# A minibinder against the addiction module toxin RelE

The starting design is a helical minibinder of 94 residues: MSPLKALAFYRLQVALFQAIGKKKLAKKLEKILKKYAKKYKDSKKVQKLVKEIIKNRNDKDKIIKSARELVKEMDNEKDLVDMVKEMKKVIKEQ

Its target is the addiction module toxin RelE from the Microgenomates group: MYEIILSPLAVKRYKRIGTKEQPKADRKIESLSNNPFIGKALSGEYKGRFSLRAWPLRIIYTIDREAQTVTIITINYRGSVYKN

Co-folded model of the target and the binder:
Amino acid sequence: MYEIILSPLAVKRYKRIGTKEQPKADRKIESLSNNPFIGKALSGEYKGRFSLRAWPLRIIYTIDREAQTVTIITINYRGSVYKN
Amino acid sequence: MSPLKALAFYRLQVALFQAIGKKKLAKKLEKILKKYAKKYKDSKKVQKLVKEIIKNRNDKDKIIKSARELVKEMDNEKDLVDMVKEMKKVIKEQ
């Protein structure tokens, strides 16, 4: 099982998402403990990061296989991240 | 760690991080920590870890380290589930 670590940015974002969406984020993040490779590997300037959908949210994270940890980097509404 | 403990660790982090910089909420979460730690009064390690979490309540890296070890040391998984449930309820009421 992978341990889930929240970055300070992820905590800030989690606090700002709607209370309806927080349970959705929780379910998806919790599933990463069992299998962190269910997300999509990102490329380009985000290489080394993974993206997991929790509509209408997107969760960005990294995997450390050696430490058996998943670090949640940020949680955003899907449209706001891809516009850049 | 077991699936239940891994989930409890995530939920404990969410609760403790939400209280960073919020003295009133932090005090409520500390009361919950102490309540469940009473069941482990004979464990010097559990008592030390709870004190460390309370002392370092605004230091994310120290919270992560102490919370991880606390979840590993609390053998009763129902206590862990109940503790983080109670913390979530208190946060929702804020």
């Amino acid at each position: 099982m992978y341990e889930i670590i929240l970055s300070p940015l992820a905590v800030k974002r989690y606090k700002r998402i709607g209370t309806k969406e927080q349970p959705k984020a929780d379910r998806k993040i919790e599933s990463l403990s069992n299998n962190p490779f269910i997300g999509k590997a990102l490329s380009g300037e985000y290489k080394g990061r993974f993206s997991l959908r929790a509509w209408p949210l997107r969760i960005i994270y990294t995997i450390d296989r050696e430490a058996q940890t998943v670090t949640i980097i940020t949680i955003n509404y899907r449209g706001s991240v891809y516009k850049n | 760690m077991s699936p239940l403990k891994a989930l409890a660790f995530y939920r404990l982090q969410v609760a403790l991080f939400q209280a960073i910089g919020k003295k009133k909420l932090a005090k409520k979460l500390e009361k919950i920590l102490k309540k469940y730690a009473k069941k482990y009064k004979d464990s010097k390690k559990v008592q030390k870890l709870v004190k460390e979490i309370i002392k370092n309540r605004n230091d994310k890296d120290k919270i992560i380290k102490s919370a991880r070890e606390l979840v590993k040391e609390m053998d009763n998984e129902k206590d862990l589930v109940d503790m983080v449930k109670e913390m979530k309820k208190v946060i929702k009421e804020q």

The binder's first helix lays Y10, Q13, V14 and F17 across a target strand (E3 to L6) and the neighbouring helices. From its fourth helix, K60, I64 and R68 meet target P8, I5 and E3, respectively.

Every structure and binding outcome here is a computed prediction, not a measurement. Each design is made from, and compared with, the best so far, called the template.

## The first helix

Problem: Is the Q13V design better, worse or tied?

Solution: Worse, by prediction. Binder Q13 hydrogen-bonds to the backbone of target I4 and L6, which a valine side chain cannot do. That may explain the loss, though the mutant cannot be placed reliably.

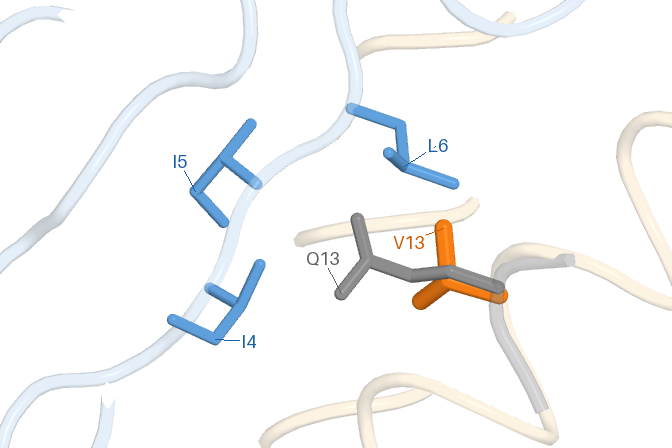
Q13V laid onto the template's pose, with the old side chain gray, the new one orange, and target I4, I5 and L6 blue. Each close-up shows one of several predicted models, with close polar atoms joined by dashes; the text goes by what most predictions agree on, which may be fewer bonds.

Problem: How does V14L rate as a modification to binding?

Solution: Highly beneficial, in the prediction. Valine touches target Y14, while the longer leucine also reaches target L6, probably filling the hydrophobic space between them. V14L joins the template.

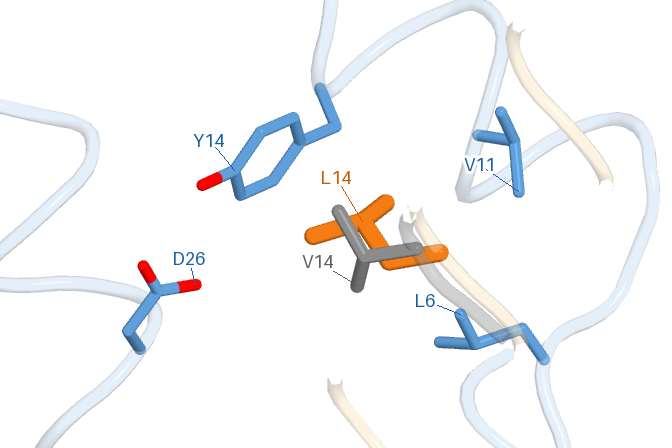
V14L beside target L6, V11, Y14 and D26.

Problem: Say we introduce P3K. Gain, loss or no real change?

Solution: A predicted gain, and it is kept. Both residues rest against target M1, so the contacts offer no explanation. Replacing proline may suit the local backbone.

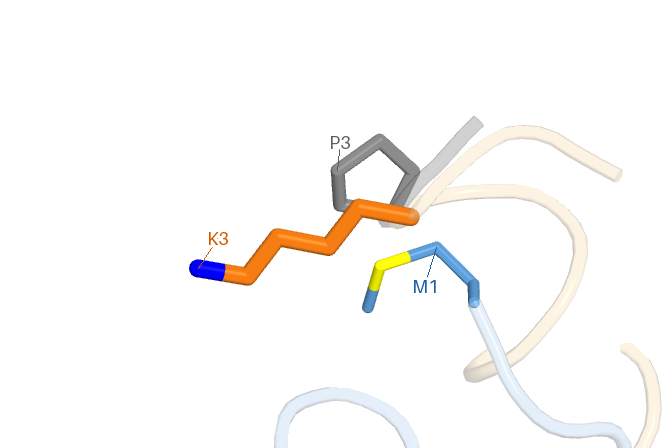
P3K beside target M1.

Problem: In which direction does Y10I move binding?

Solution: Sharply downward, as modelled. Isoleucine still meets target I4, I29 and E30, but loses tyrosine's packing with L6 and D26 and its hydrogen bond to D26. The ring's reach and its hydroxyl may both matter.

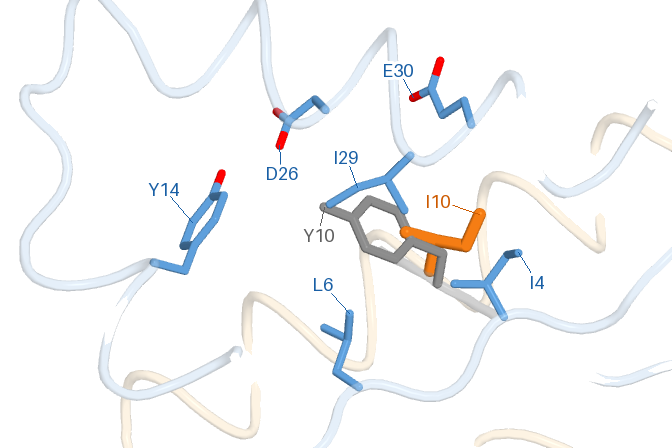
Y10I among target I4, L6, Y14, D26, I29 and E30.

## Along the target's strand and adjoining loop

Problem: Would a design with F9Y, R68F and K72F bind better or worse than the template?

Solution: Far worse, by prediction, with no dependable bound structure. In the template, F9 lies against target E3 and I5, R68 forms a salt bridge with E3, and K72 grazes it. Removing positive charge near this glutamate is a plausible cost, but no mutation is tested alone.

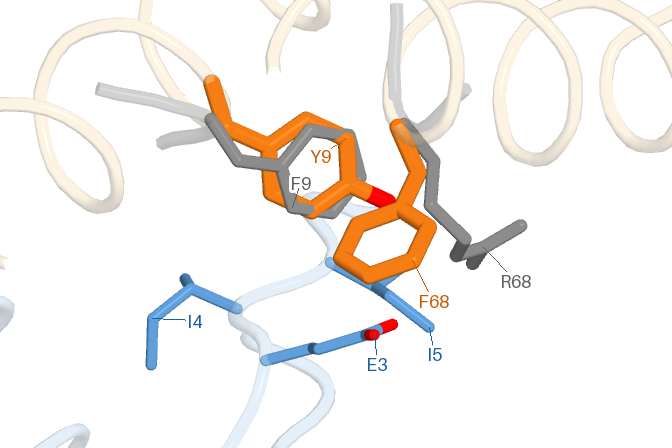
F9Y and R68F beside target E3, I4 and I5.

Problem: Better, worse or a tie for M1F, Y10H and F17M together?

Solution: Much worse in the computation, and the binder's placement is uncertain. The mutations replace binder M1 at target E3, binder Y10 with its hydrogen bond to target D26, and binder F17 at target L6 and V11. Losing tyrosine fits the Y10I result, though the others may contribute.

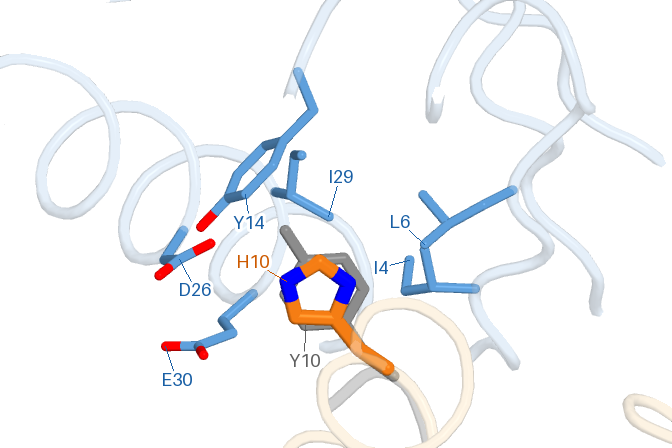
Y10H among target I4, L6, Y14, D26, I29 and E30.

Problem: How should K60H be rated?

Solution: Beneficial, the prediction says, and it enters the template. Lysine touches target P8. Histidine keeps that contact, adds S7 and hydrogen-bonds to the L6 backbone. This apparently outweighs binder F9 and I64 losing touch with target I5.

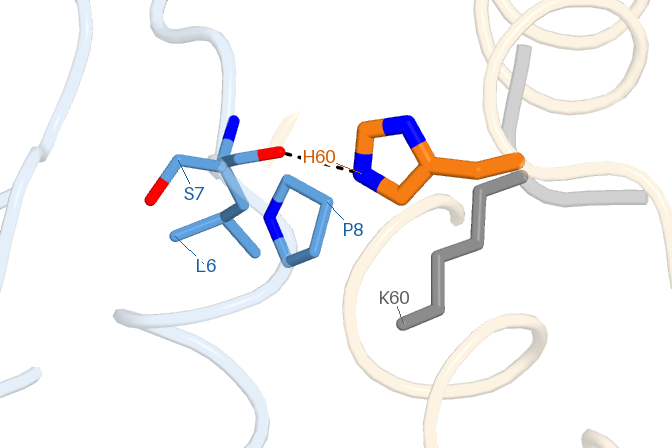
K60H beside target L6, S7 and P8.

Problem: Suppose the binder carries F9I. Does it gain or lose?

Solution: A loss is expected. Either residue meets target E3, although the flat ring may cover it better. Elsewhere, the backbone of binder F17 gains a hydrogen bond to target K15, while binder R11 loses a salt bridge the template makes with target D26, so the cause is unclear.

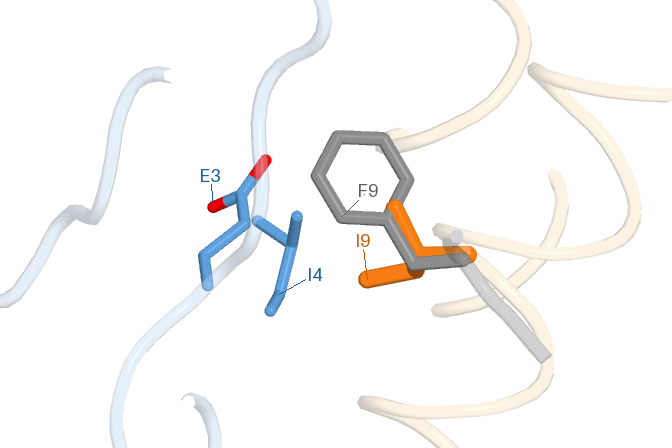
F9I beside target E3 and I4.

## The target's helices and the periphery

Problem: Which way does binding shift with L14F?

Solution: Steeply downward, by prediction. Phenylalanine still contacts target L6 and Y14, but target D26 loses its packing with binder Y10 and its salt bridge with binder R11. The ring seems too bulky for a space that valine underfills and leucine fits.

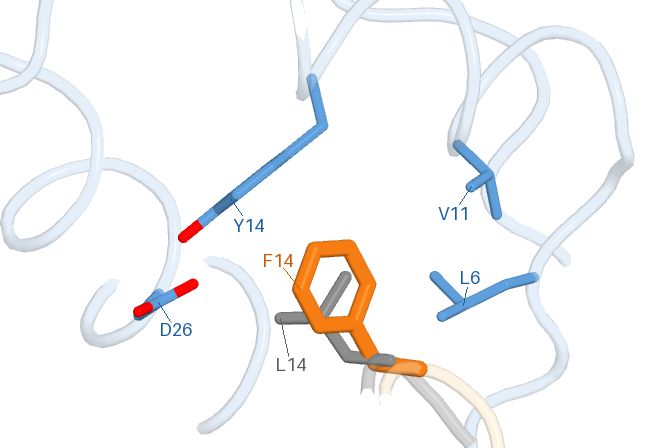
L14F beside target L6, V11, Y14 and D26.

Problem: Would L7M bind better or worse than the template?

Solution: Neither; predicted binding is about the same, so leucine stays. Methionine lies against target E30 just as leucine does. Binder F9 and I64 regain target I5, without evident benefit.

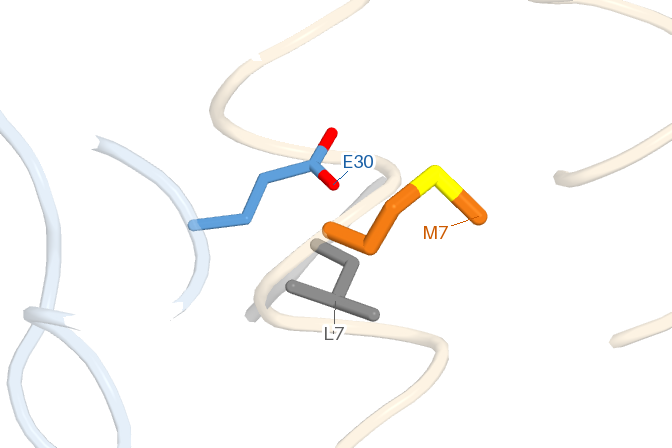
L7M beside target E30.

Problem: Does K78Q come out better, worse or tied?

Solution: A computed tie, leaving the template unchanged. Neither residue at this fifth-helix position keeps in contact with the target, which probably explains why the charge matters little.

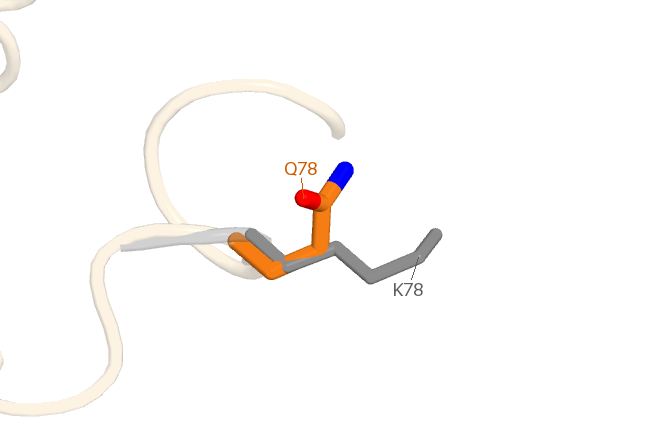
K78Q, with no target residue near enough to draw.

Problem: What rating does L7N earn?

Solution: Neutral, as predicted binding goes, and it is not kept. Polar asparagine also rests on target E30, and binder F9 and I64 again pick up target I5. Position 7 does not appear to need a hydrophobic side chain.

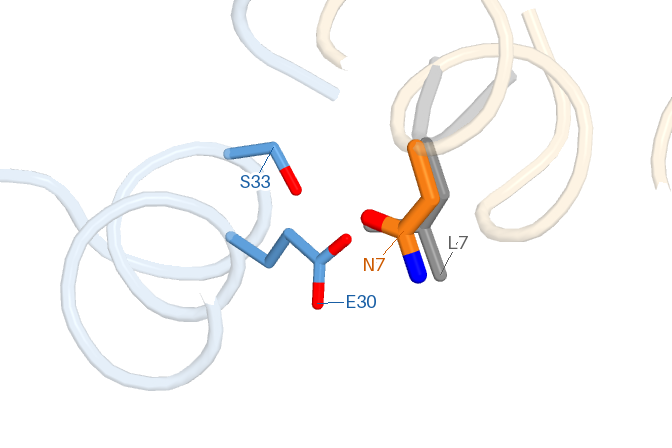
L7N beside target E30 and S33.

## The target's N-terminal stretch and its neighbours

Problem: Say we combine L4E, A6V and K72R. Gain, loss or no real change?

Solution: A modelled gain, and all three carry forward. Binder R72 forms a salt bridge with target E3, which lysine only brushes. Binder V6 adds faint contact with target M1 and E3 to alanine's with Y2 and S33. Binder position 4 has no lasting contact either way, and R11 loses its bridge to target D26. The new bridge is a plausible cause, but its share is not isolated.

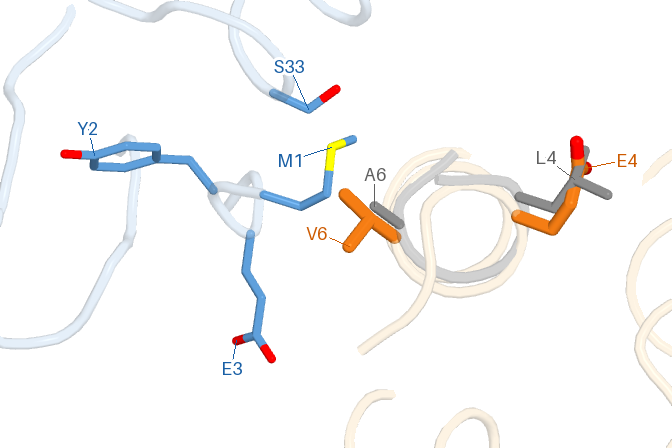
A6V and L4E with target M1, Y2, E3 and S33.

Problem: On this template, in which direction does L7M move binding?

Solution: In neither, by prediction, so leucine remains. Position 7 still touches target E30. Binder K3 gains a salt bridge to E30 as R11 loses its own and Y10 loses its packing there. Binder F9 trades target E3 for I5, which binder I64 also regains. These shifts may cancel out.

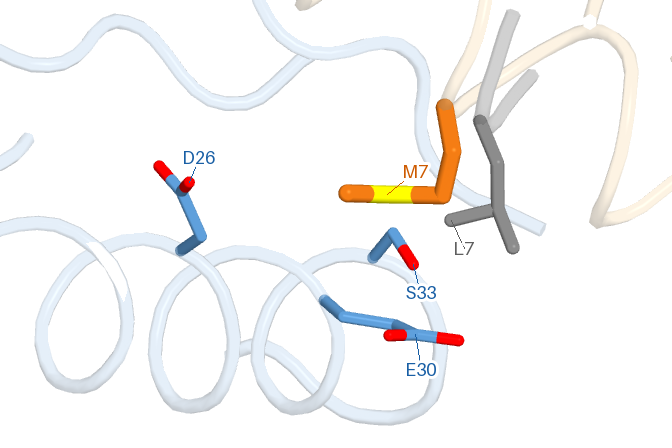
L7M beside target D26, E30 and S33.

Problem: Would Q13R bind better or worse than the template?

Solution: It is predicted to bind far worse, and no trustworthy placement emerges. Glutamine's amide can both donate and accept hydrogen bonds at the backbone of target I4 and L6. Arginine is longer, charged and only a donor, so it probably cannot reproduce that fit.

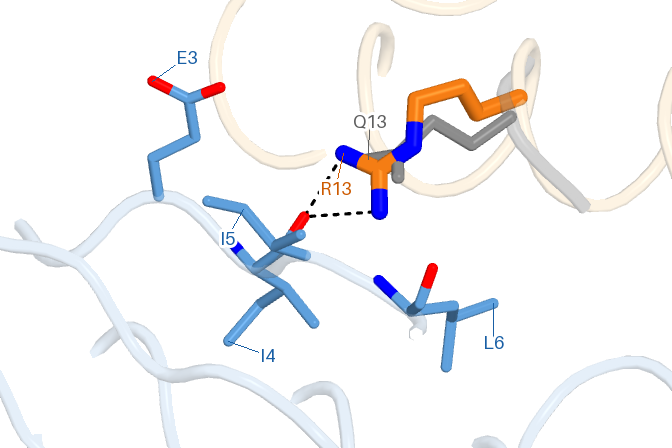
Q13R beside target E3, I4, I5 and L6.

Problem: Which tag suits V6Q: better, worse or tie?

Solution: Worse, as computed. Glutamine settles against target M1 and E3, which valine merely skims, and binder F9 and I64 regain target I5. The added contacts do not explain the loss; a larger polar group may be costly to tuck in here.

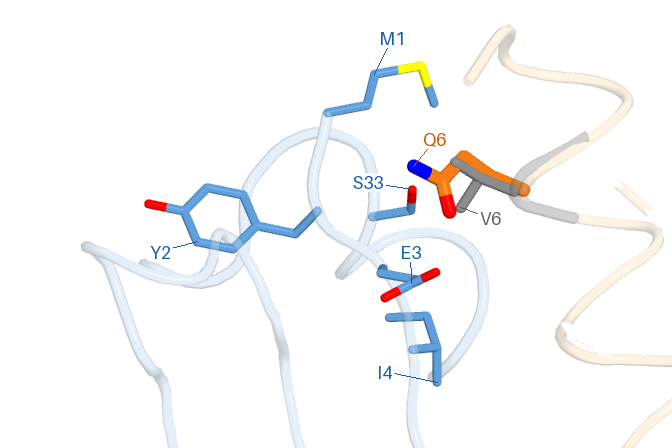
V6Q among target M1, Y2, E3, I4 and S33.

Problem: How does L7S rate?

Solution: Neutral in the prediction, and the template stands. Serine replaces leucine's packing on target E30 with a hydrogen bond, and binder R11 regains its bridge to target D26. Competition from water may leave these polar contacts worth little.

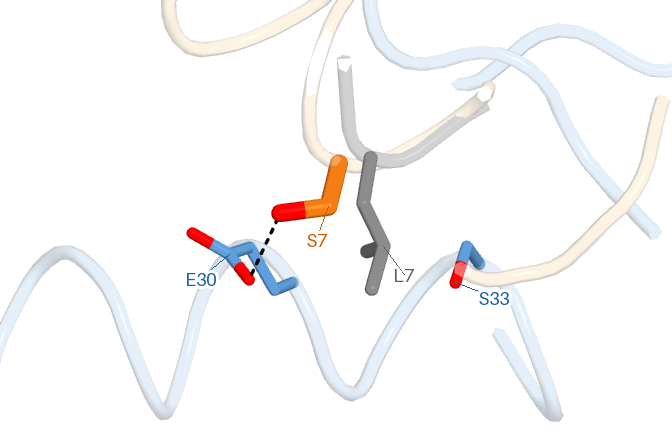
L7S beside target E30 and S33.

## Around target L6

Problem: Suppose we make Q13G. Is binding gained, lost or unchanged?

Solution: The prediction is a loss. Glycine gives up the hydrogen bonds to the backbone of target I4 and L6 and holds no stable contact. As with valine and arginine, the missing amide is the likely reason.

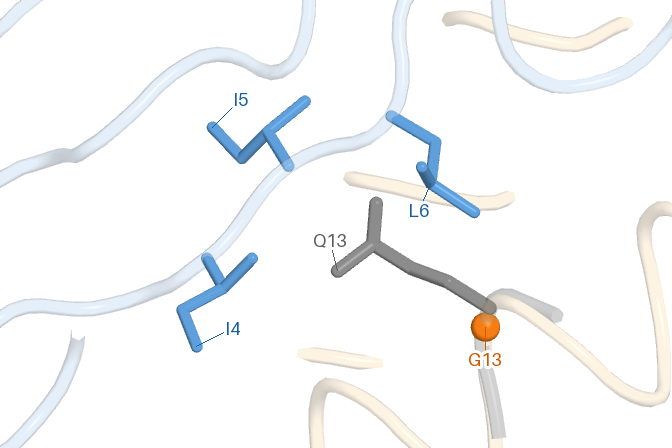
Q13G beside target I4, I5 and L6.

Problem: Which way does binding go with A15Y and F17L?

Solution: Upward, as modelled, and both are kept. Binder L17 meets target L6 and V11 as phenylalanine does, while position 15 has no persistent contact before or after. Binder Q13 now also nestles against target L6, and binder F9 and I64 recover target I5. The smaller leucine may let the helix seat better, but the mutations' effects cannot be separated.

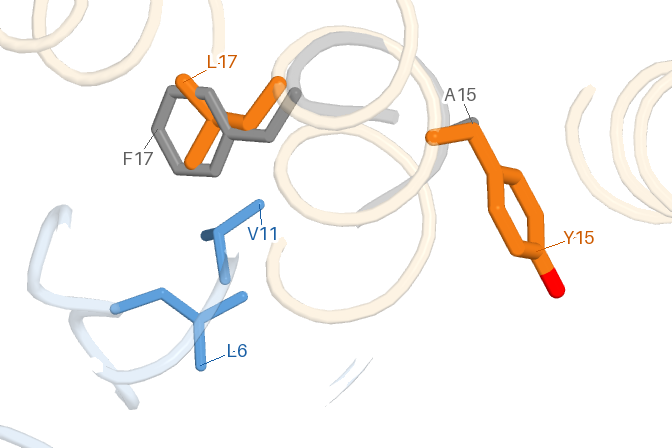
F17L and A15Y with target L6 and V11.

## The whole interface

The best design carries P3K, L4E, A6V, V14L, A15Y, F17L, K60H and K72R. Its interface is modelled with confidence, and it is predicted to bind far better than the start.

Its sequence is: MSKEKVLAFYRLQLYLLQAIGKKKLAKKLEKILKKYAKKYKDSKKVQKLVKEIIKNRNDHDKIIKSARELVREMDNEKDLVDMVKEMKKVIKEQ

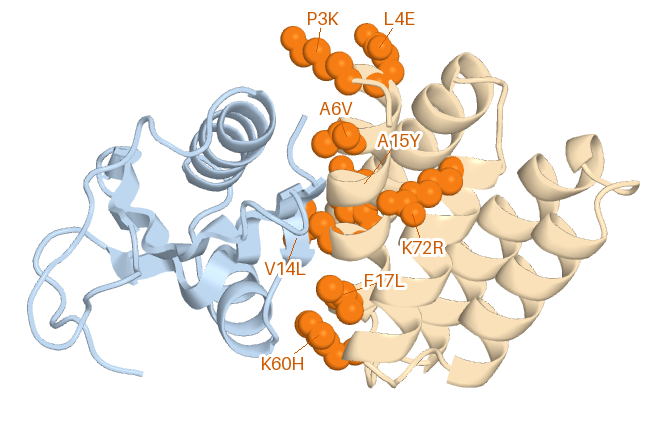
The final complex, with the target pale blue, the binder pale orange and side chains that differ from the start as orange spheres.

On the binder's first helix, the predictions favor glutamine at 13 to hydrogen-bond with the target's strand, and tyrosine at 10 to span from that strand to target D26. Leucine at 14 suits the hydrophobic patch at target L6 and Y14, and leucine at 17 is favored in company with Y15. Phenylalanine is preferred to isoleucine at 9, and lysine to proline at 3.

On the fourth helix, they favor histidine at 60 for the target's L6 backbone, and arginines at 68 and 72 facing target E3, although that charge preference rests on combined mutations. Binder positions 7 and 78 tolerate the substitutions tried. The predictions argue against replacing binder Q13 or Y10, putting phenylalanine at 14 or glutamine at 6, and stripping positive charge from around target E3.